Designing an antibody Fv against a bacterial glycosyltransferase

Our target is a bacterial glycosyltransferase family 2 protein, possibly just one domain of it: MALVDILIPTYGRKTGLAVVLTSLFGQTFSDFNVIVSDQTKEGETYLESIEIQTLAQALRWQGHEVTLHRHLPRRGLAEQRQFLLEQSSAPYVHYLDDDVLLDPSALHAC

Our starting binder is an antibody Fv, with heavy and light variable domains: VH: EVQLQESGAELMKPGASVKISCKATGYKFTKGAIEWIKQRPGHSLEWIGEIHPKSGITYYNEKVKGKVTFTADASSNTAYMQLSSLTSEDSAVYYCARLDSDGIYWGQGTTLTVSS VL: DIELTQSPATLSVTPGDSVSLSCRASQSIDEILHWYQQKSHESPRLLIKYADELDSGIPSRFSGSGSGTDFTLSINSVETEDFGVYFCQQLDGDPVTFGGGTKLDIK

A model of the two together, with the target as the first chain:
Amino acid sequence: MALVDILIPTYGRKTGLAVVLTSLFGQTFSDFNVIVSDQTKEGETYLESIEIQTLAQALRWQGHEVTLHRHLPRRGLAEQRQFLLEQSSAPYVHYLDDDVLLDPSALHAC
Amino acid sequence: EVQLQESGAELMKPGASVKISCKATGYKFTKGAIEWIKQRPGHSLEWIGEIHPKSGITYYNEKVKGKVTFTADASSNTAYMQLSSLTSEDSAVYYCARLDSDGIYWGQGTTLTVSS
Amino acid sequence: DIELTQSPATLSVTPGDSVSLSCRASQSIDEILHWYQQKSHESPRLLIKYADELDSGIPSRFSGSGSGTDFTLSINSVETEDFGVYFCQQLDGDPVTFGGGTKLDIK
């Protein structure tokens, strides 16, 4: 169990998700895990893509747990955020949208 | 069954502050967010924002930034909304609500009247 | 913000009539739309969730349809307890928004 769970809702933005996951490699704060929820339609999901799987595995090599959920049917952003919160057991949580790039020190401000 | 009980009606003077409470029962308080909604007389519903009781994270509608502060007390299963620097524009019914996959549950509303 | 436009603003009917209320979103929200009934001096009551799912305990004369930007609430054979204001709500965008309401009046 990490101090912080990073909660990432994604829907149809593979490149956005990849950029957000990439920004997590540069974080100087290391006590975090990652939970992703994807509501992209079956057959169009990108969680199994080489790009996303490689980024997830690289974060795991840094010592983070990375959990990727297909959360269907699509019930909208508000429900997706609630679902992510329910998956978390960390004392603190931080939501990241899939269009945000964090600077290296952002998680210290949690 | 999920129930949200709000504090009673408030009559306030301009410039004052008020704190409205929302006590939740019938579910795990830290499981989900508490939403706050404003309804001025004769107007539609307006989302003010939400608080996630587990983390304390808040989201505010940009239209109310600086007016409203949310807090939550997990030990009493109660969420709070504080409004500051009250004006007549703050006169409204204020609802707390909980949204989850089982439905939406509303408090009974707290009527706030701001009068000179 | 995602704008929800409800029409008509007021609808006057006789009990026994069937009616349809419209909610139109400024961008696609798929099916992420709820319908509420609000009577004078009461909190809103959820009727339909996710465009077409009837909430528990709501009479079957209520139904919803639509996806994308155009949504309809239908009441088959209006009863006297159905008069009030009906709101739509979208939960796909940030922030959550509500329509302006449709008042259902007795003729």

Let's look at the site. A target loop carrying Arg74, Arg75 and Gly76 leads into a helix that presents Leu77, Ala78, Arg81, Gln82, Leu85 and Glu86. Val93 and Tyr95 lie on a strand, while Tyr11, Lys41, Ala90 and Pro91 sit in loops.

Antibody residues are always labelled heavy or light, and all others belong to the target. Numbering runs sequentially along each chain and follows no antibody scheme. Every structure and binding outcome here comes from computation, with no experimental data behind it. A script makes each candidate by mutating the best design so far, which we call the template. Our first template, the starting Fv, cannot be placed reliably on the target.

1. We begin with heavy K54Y, light D30Q and light D94W, and predicted affinity decreases. These mutations remove charges from CDR-H2, CDR-L1 and CDR-L3 and add two aromatic rings. Neither this candidate nor the template has a dependable binding mode, so we have no contacts to explain the difference.

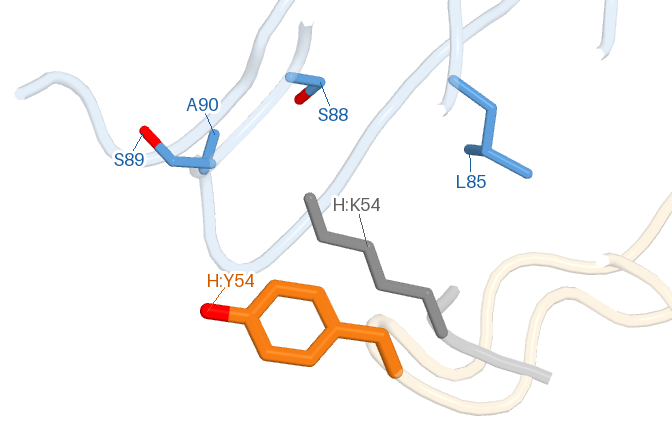
Heavy K54Y is shown with the old side chain in gray, the new one in orange, and target Leu85, Ser88, Ser89 and Ala90 in blue. In every panel, a dashed line is a polar contact in that particular model; the text goes by what most predictions agree on, which may be fewer bonds.

2. The next candidate combines heavy Y59F, light Y50F and light L91I, and is expected to be a stronger binder. A defined complex now appears. Heavy Phe59 in CDR-H2 rests against Arg81 and Tyr95, light Phe50 in CDR-L2 lies against Arg75, and light Ile91 in CDR-L3 forms a backbone-to-backbone hydrogen bond with Leu77. Aromatic rings generally suit the flat face of arginine, although we cannot divide the credit here. All three mutations enter the template.

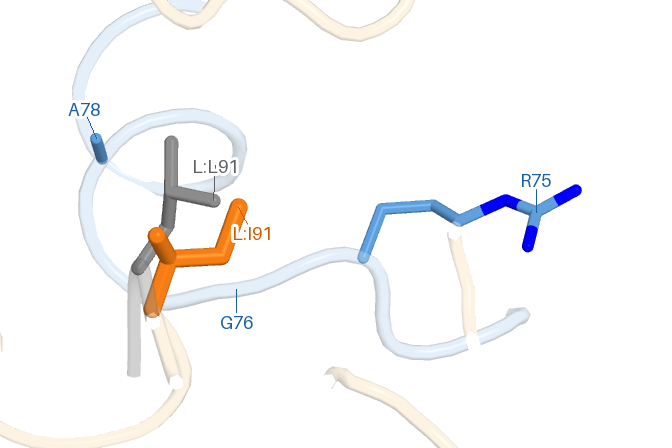
Light L91I is shown with target Arg75, Gly76 and Ala78.

3. With heavy S55G and heavy F59Y, predicted affinity decreases. In the template, heavy Ser55 only grazes Val93, while heavy Phe59 sits against Arg81 and Tyr95. The candidate has no reliable placement. The restored hydroxyl may fit poorly there, or glycine may loosen CDR-H2. We keep neither mutation.

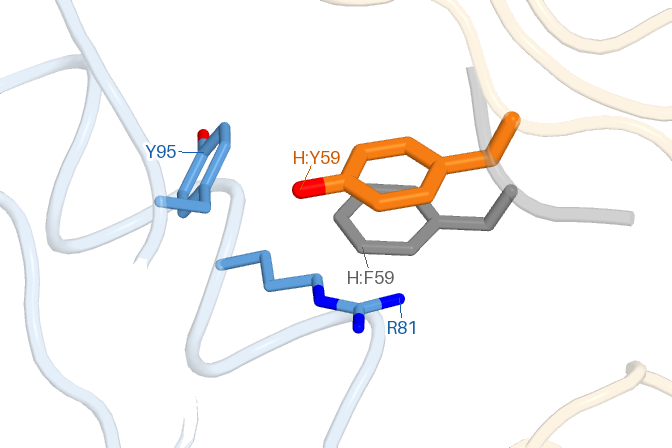
Heavy F59Y appears beside target Arg81 and Tyr95.

4. Light F50Y on its own leaves predicted affinity about the same. Either ring lies against Arg75, and heavy His52 gains contact with Arg81. The hydroxyl seems unimportant at this position, which suggests that the gain in candidate 2 owes more to its other two mutations. The template retains light Phe50.

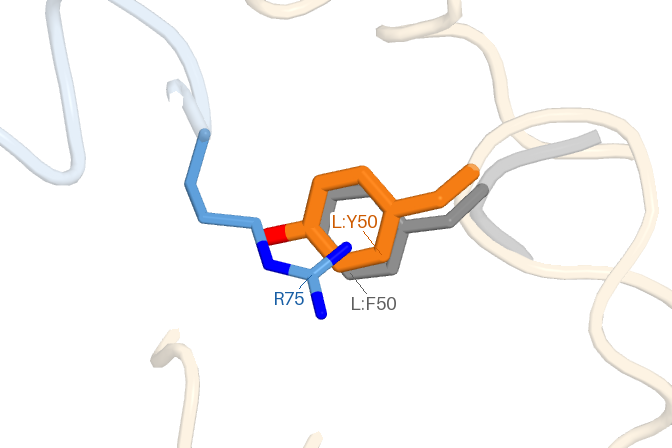
Light F50Y is drawn with target Arg75.

5. Now take light I32F, which gives a large decrease in predicted affinity. Light Ile32, in CDR-L1, nestles against Arg74, Arg75 and Gly76, and with phenylalanine there is no longer a well-defined complex. Both side chains are hydrophobic, so the likely problem is shape: the larger, rigid ring may not fit against this loop. Isoleucine stays.

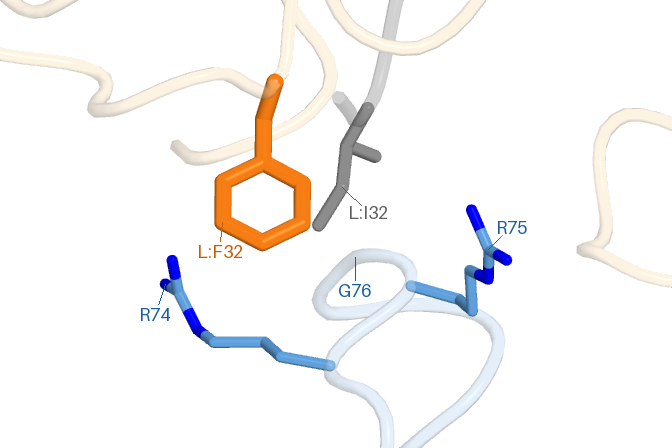
Light I32F is shown with target Arg74, Arg75 and Gly76.

6. A candidate carrying heavy H52E and light D30W is expected to be a much weaker binder. The template's heavy His52 brushes Arg81, Gln82 and Tyr95, and its light Asp30 forms a salt bridge with Arg74. The candidate cannot be positioned with confidence. Tryptophan's bulk or a partly buried glutamate could be responsible, and we discard both.

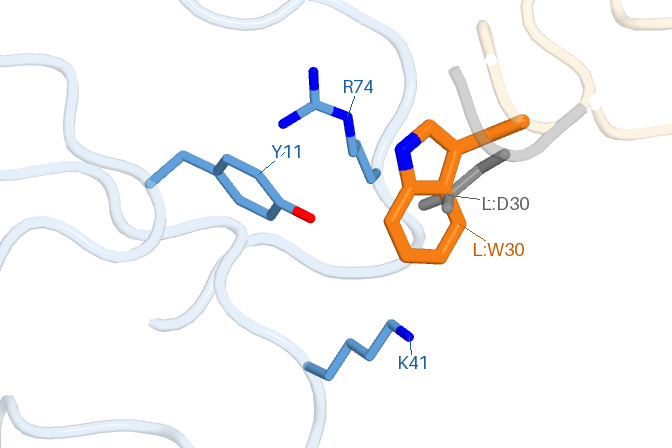
Light D30W appears with target Tyr11, Lys41 and Arg74.

7. Pair heavy S101I with light D30N, and predicted affinity decreases. Heavy Ser101, in CDR-H3, makes only glancing contact with Glu79, and asparagine removes the charge that light Asp30 offers Arg74. With no trustworthy model of the new interface, we cannot tell whether that lost charge or a greasy side chain near Glu79 matters more. The template is unchanged.

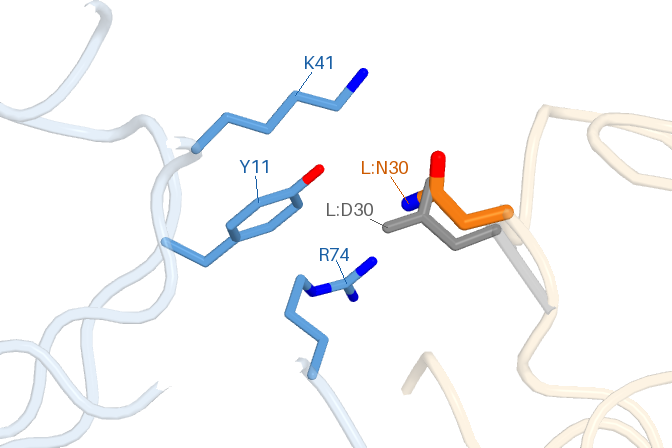
Light D30N is laid onto the template's pose, with target Tyr11, Lys41 and Arg74.

8. Heavy K54V, heavy S55D and light I32R come together, and predicted affinity decreases sharply. In the template, heavy Lys54 leans on Leu85, heavy Ser55 skims Val93, and light Ile32 meets the Arg74 to Gly76 loop. No clear binding mode survives. Placing arginine beside two target arginines plausibly causes crowding and repulsion, though the heavy mutations may contribute. None is kept.

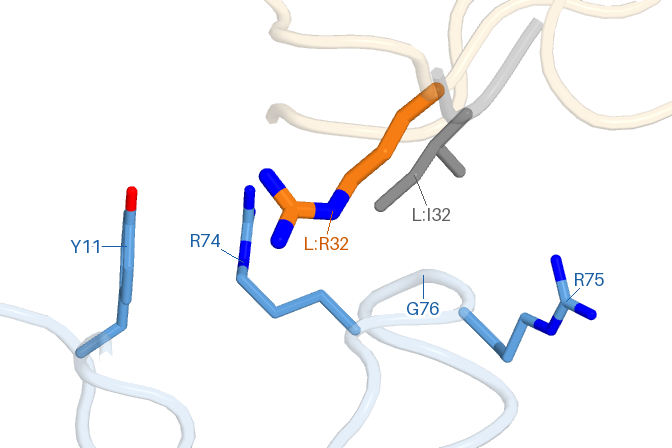
Light I32R is overlaid on the template's pose, with target Tyr11, Arg74, Arg75 and Gly76.

9. For heavy S101D with light D30S, predicted affinity is essentially unchanged. Heavy Asp101 lies against Arg75, where the serine merely approached Glu79. Light Ser30 trades the Arg74 salt bridge for a hydrogen bond to Tyr11. Elsewhere, heavy His52 meets Arg81 and heavy Ser55 meets Leu85. That salt bridge therefore looks replaceable, at least when other contacts form. We stay with the template.

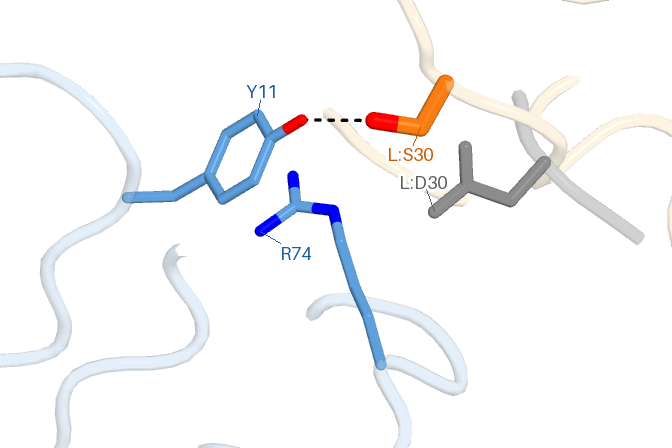
Light D30S is drawn beside target Tyr11 and Arg74.

10. Heavy K28T and light D92N give a candidate that is expected to be a stronger binder. Heavy position 28, in CDR-H1, has no lasting target contact in either form. Light Asp92 forms a salt bridge with Arg74, whereas light Asn92 hydrogen-bonds to it, including through the backbone, and rests against Tyr11. Heavy Thr30 gains a backbone hydrogen bond to Gln82, while heavy His52 and heavy Ser55 settle against Arg81 and Leu85, respectively. In exchange, light Asp30 loses its Arg74 bridge and light Ile32 leaves Gly76. The asparagine is the likelier cause, but it is not tested alone. Both mutations join the template.

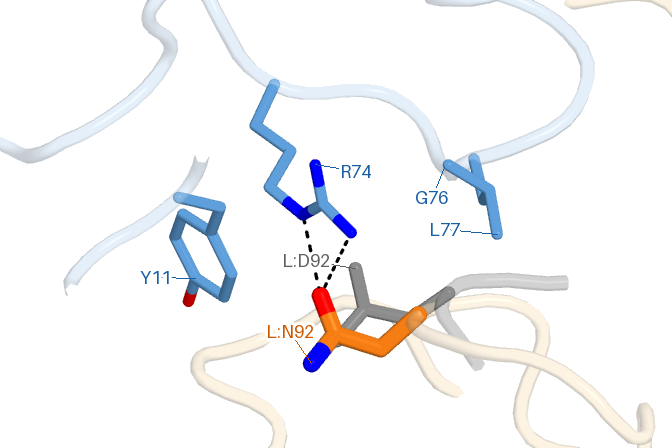
Light D92N is shown with target Tyr11, Arg74, Gly76 and Leu77.

11. Next come heavy F59Y, light F50Y and light N92D, and predicted affinity decreases greatly. The template uses these positions to reach Arg81, Tyr95, Arg75, Tyr11 and Arg74, while the candidate has no settled placement. Since light F50Y is neutral in candidate 4, suspicion falls on the other two reversions. We carry none forward.

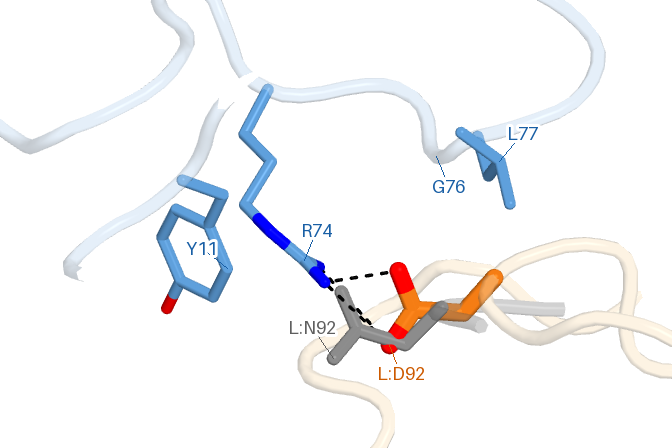
Light N92D appears with target Tyr11, Arg74, Gly76 and Leu77.

12. With heavy T30A and heavy F59L, we expect a much weaker binder. Heavy Thr30 supplies the backbone hydrogen bond to Gln82, heavy Phe59 covers Arg81 and Tyr95, and the mutated complex is too uncertain to read. Alanine could in principle keep a backbone bond, so the missing aromatic face is the more tempting explanation, though unproven. The template stands.

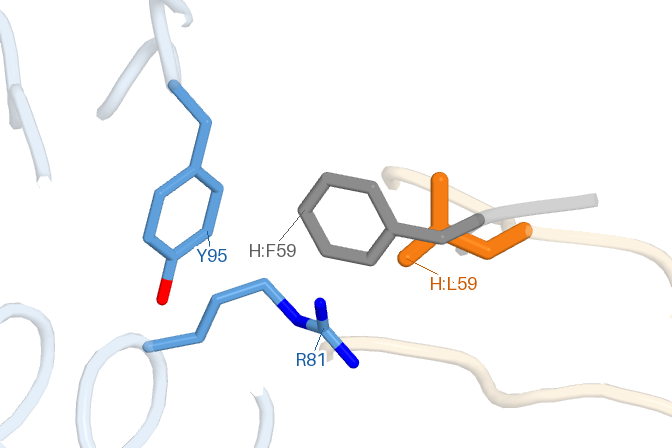
Heavy F59L is drawn with target Arg81 and Tyr95.

13. The single mutation heavy E35D decreases predicted affinity. Heavy Glu35, in CDR-H1, just reaches Ala78, and the shorter aspartate has no persistent contact. Farther away, heavy Thr30 loses its bond to Gln82, light Asp30 loses packing against Lys41, and light Ile91 leaves Gly76, which light Ile32 picks up. Changes across both chains suggest that the glutamate helps position the binding loops. We keep it.

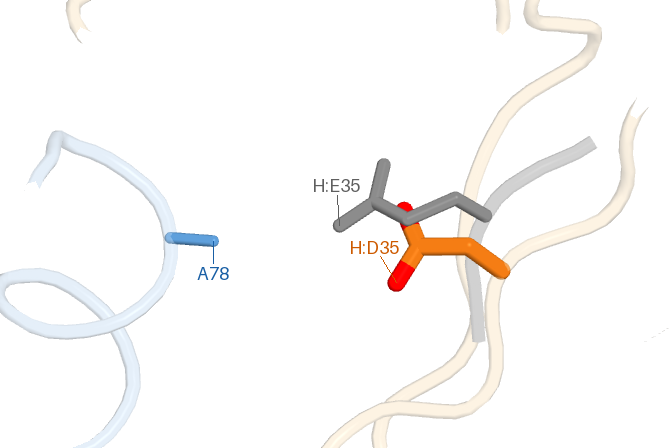
Heavy E35D is shown near target Ala78.

14. With heavy S55K, predicted affinity increases greatly. The serine rests against Leu85, whereas the lysine extends along Val93 and hydrogen-bonds to the backbone of Ala90 and Pro91. Lysine seems well matched here, with a hydrocarbon stem for the nonpolar surface and an amino tip for backbone carbonyls. Its neighbours also gain contacts, heavy His52 with Ala78 and Gln82, and heavy Ile57 with Leu85. This candidate becomes the template.

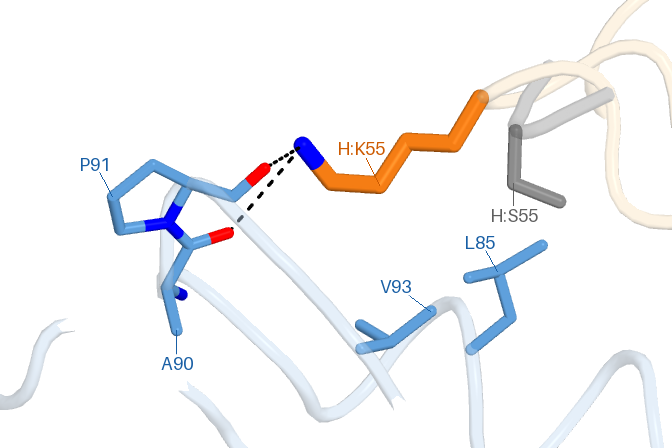
Heavy S55K appears with target Leu85, Ala90, Pro91 and Val93.

15. Next door, heavy K54R makes little difference to predicted affinity. Lysine lies against Leu85, and arginine keeps that contact while also touching Glu86. Either long, positive side chain apparently serves, and the extra contact brings no clear advantage. The template keeps heavy Lys54.

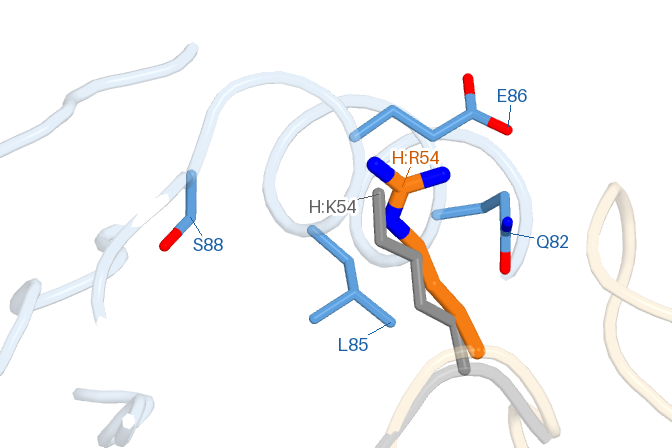
Heavy K54R is drawn with target Gln82, Leu85, Glu86 and Ser88.

16. Combining heavy A33E, K54R and K55I yields what is expected to be a far weaker binder. Heavy Ile55 touches Leu85 and Val93 but cannot make lysine's hydrogen bonds to Ala90 and Pro91. Heavy Arg54 now bonds to the Ser88 backbone, and heavy Glu33 only brushes Ala78 and Gln82, much as alanine brushes Gln82. Heavy His52 shifts from Ala78 and Arg81 to Leu85, the Gln82 backbone bond passes from heavy Thr30 to heavy Lys31, and light Asp30 regains its Arg74 bridge. Because heavy K54R alone is neutral, the lost lysine bonds or the added glutamate probably account for the drop. We keep the template.

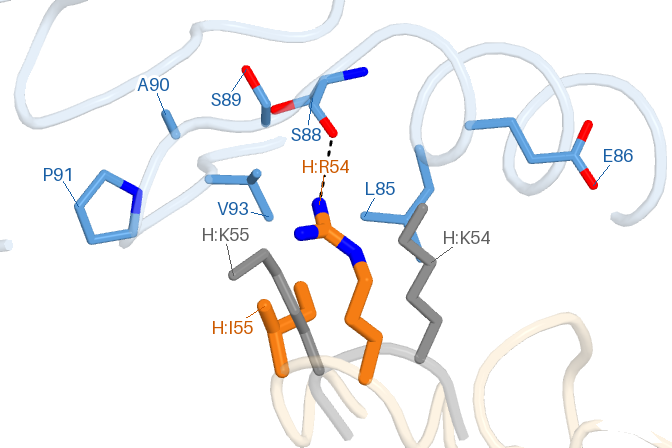
Heavy K55I and heavy K54R are shown with target Leu85, Glu86, Ser88, Ser89, Ala90, Pro91 and Val93.

17. For heavy E50M, predicted affinity decreases. Heavy Glu50, in CDR-H2, sits against Ala78 and forms a salt bridge with Arg81. Methionine preserves the Ala78 contact but has no charge to offer, and heavy Ile57 also loses touch with Leu85. We can infer that the charge pairing matters here, beyond simply filling the space. Glutamate stays.

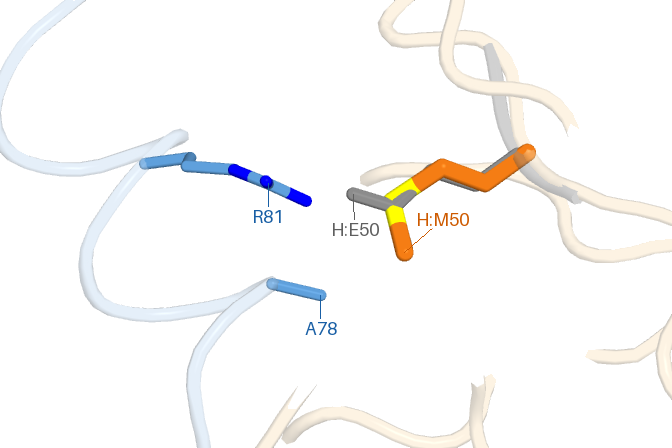
Heavy E50M appears beside target Ala78 and Arg81.

The best design overall is candidate 14, carrying heavy K28T, S55K and Y59F with light Y50F, L91I and D92N. Its interface is confidently modelled, and it is expected to be a much stronger binder than the starting Fv.

Here is its sequence: VH: EVQLQESGAELMKPGASVKISCKATGYTFTKGAIEWIKQRPGHSLEWIGEIHPKKGITFYNEKVKGKVTFTADASSNTAYMQLSSLTSEDSAVYYCARLDSDGIYWGQGTTLTVSS VL: DIELTQSPATLSVTPGDSVSLSCRASQSIDEILHWYQQKSHESPRLLIKFADELDSGIPSRFSGSGSGTDFTLSINSVETEDFGVYFCQQINGDPVTFGGGTKLDIK

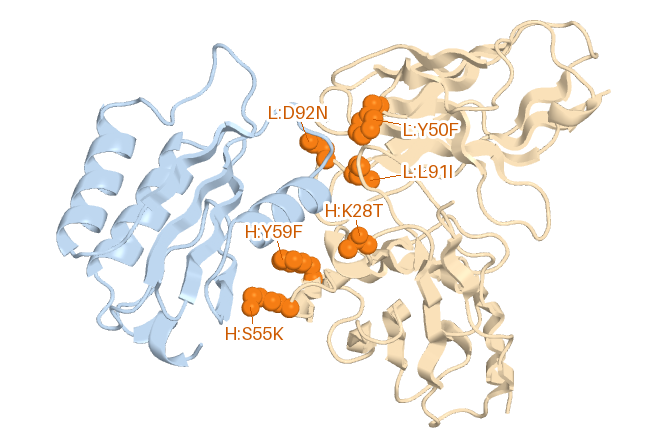
The whole final complex shows the target in pale blue, the binder in pale orange, and side chains that differ from the start as orange spheres.

So what does this target want? Along its helix and strand, the predictions favor a closely fitted CDR-H2. The clearest evidence supports lysine at heavy 55, reaching the Ala90 and Pro91 backbone, and glutamate at heavy 50, pairing with Arg81. Phenylalanine at heavy 59 appears in every confidently placed design, although it is never varied alone. Heavy His52 and heavy Ile57 fill out this surface, heavy 54 accepts lysine or arginine, and heavy Thr30 adds a backbone bond to Gln82 from CDR-H1.

Around the target's arginine loop, the predictions favor isoleucine at light 32, either phenylalanine or tyrosine at light 50, and probably asparagine at light 92, with light Ile91 bonding to the Leu77 backbone. In the final model, light Asp30, light Glu53 and light Asp94 form salt bridges with Lys41, Arg75 and Arg81, respectively.

The predictions argue against a bulky replacement at light 32, shortening heavy Glu35 and neutralizing heavy Glu50. More tentatively, they discourage tyrosine or leucine at heavy 59 and a purely hydrophobic side chain at heavy 55. Even on this arginine-rich surface, they favor choosing charge position by position, with as much attention to shape and hydrogen-bonding reach.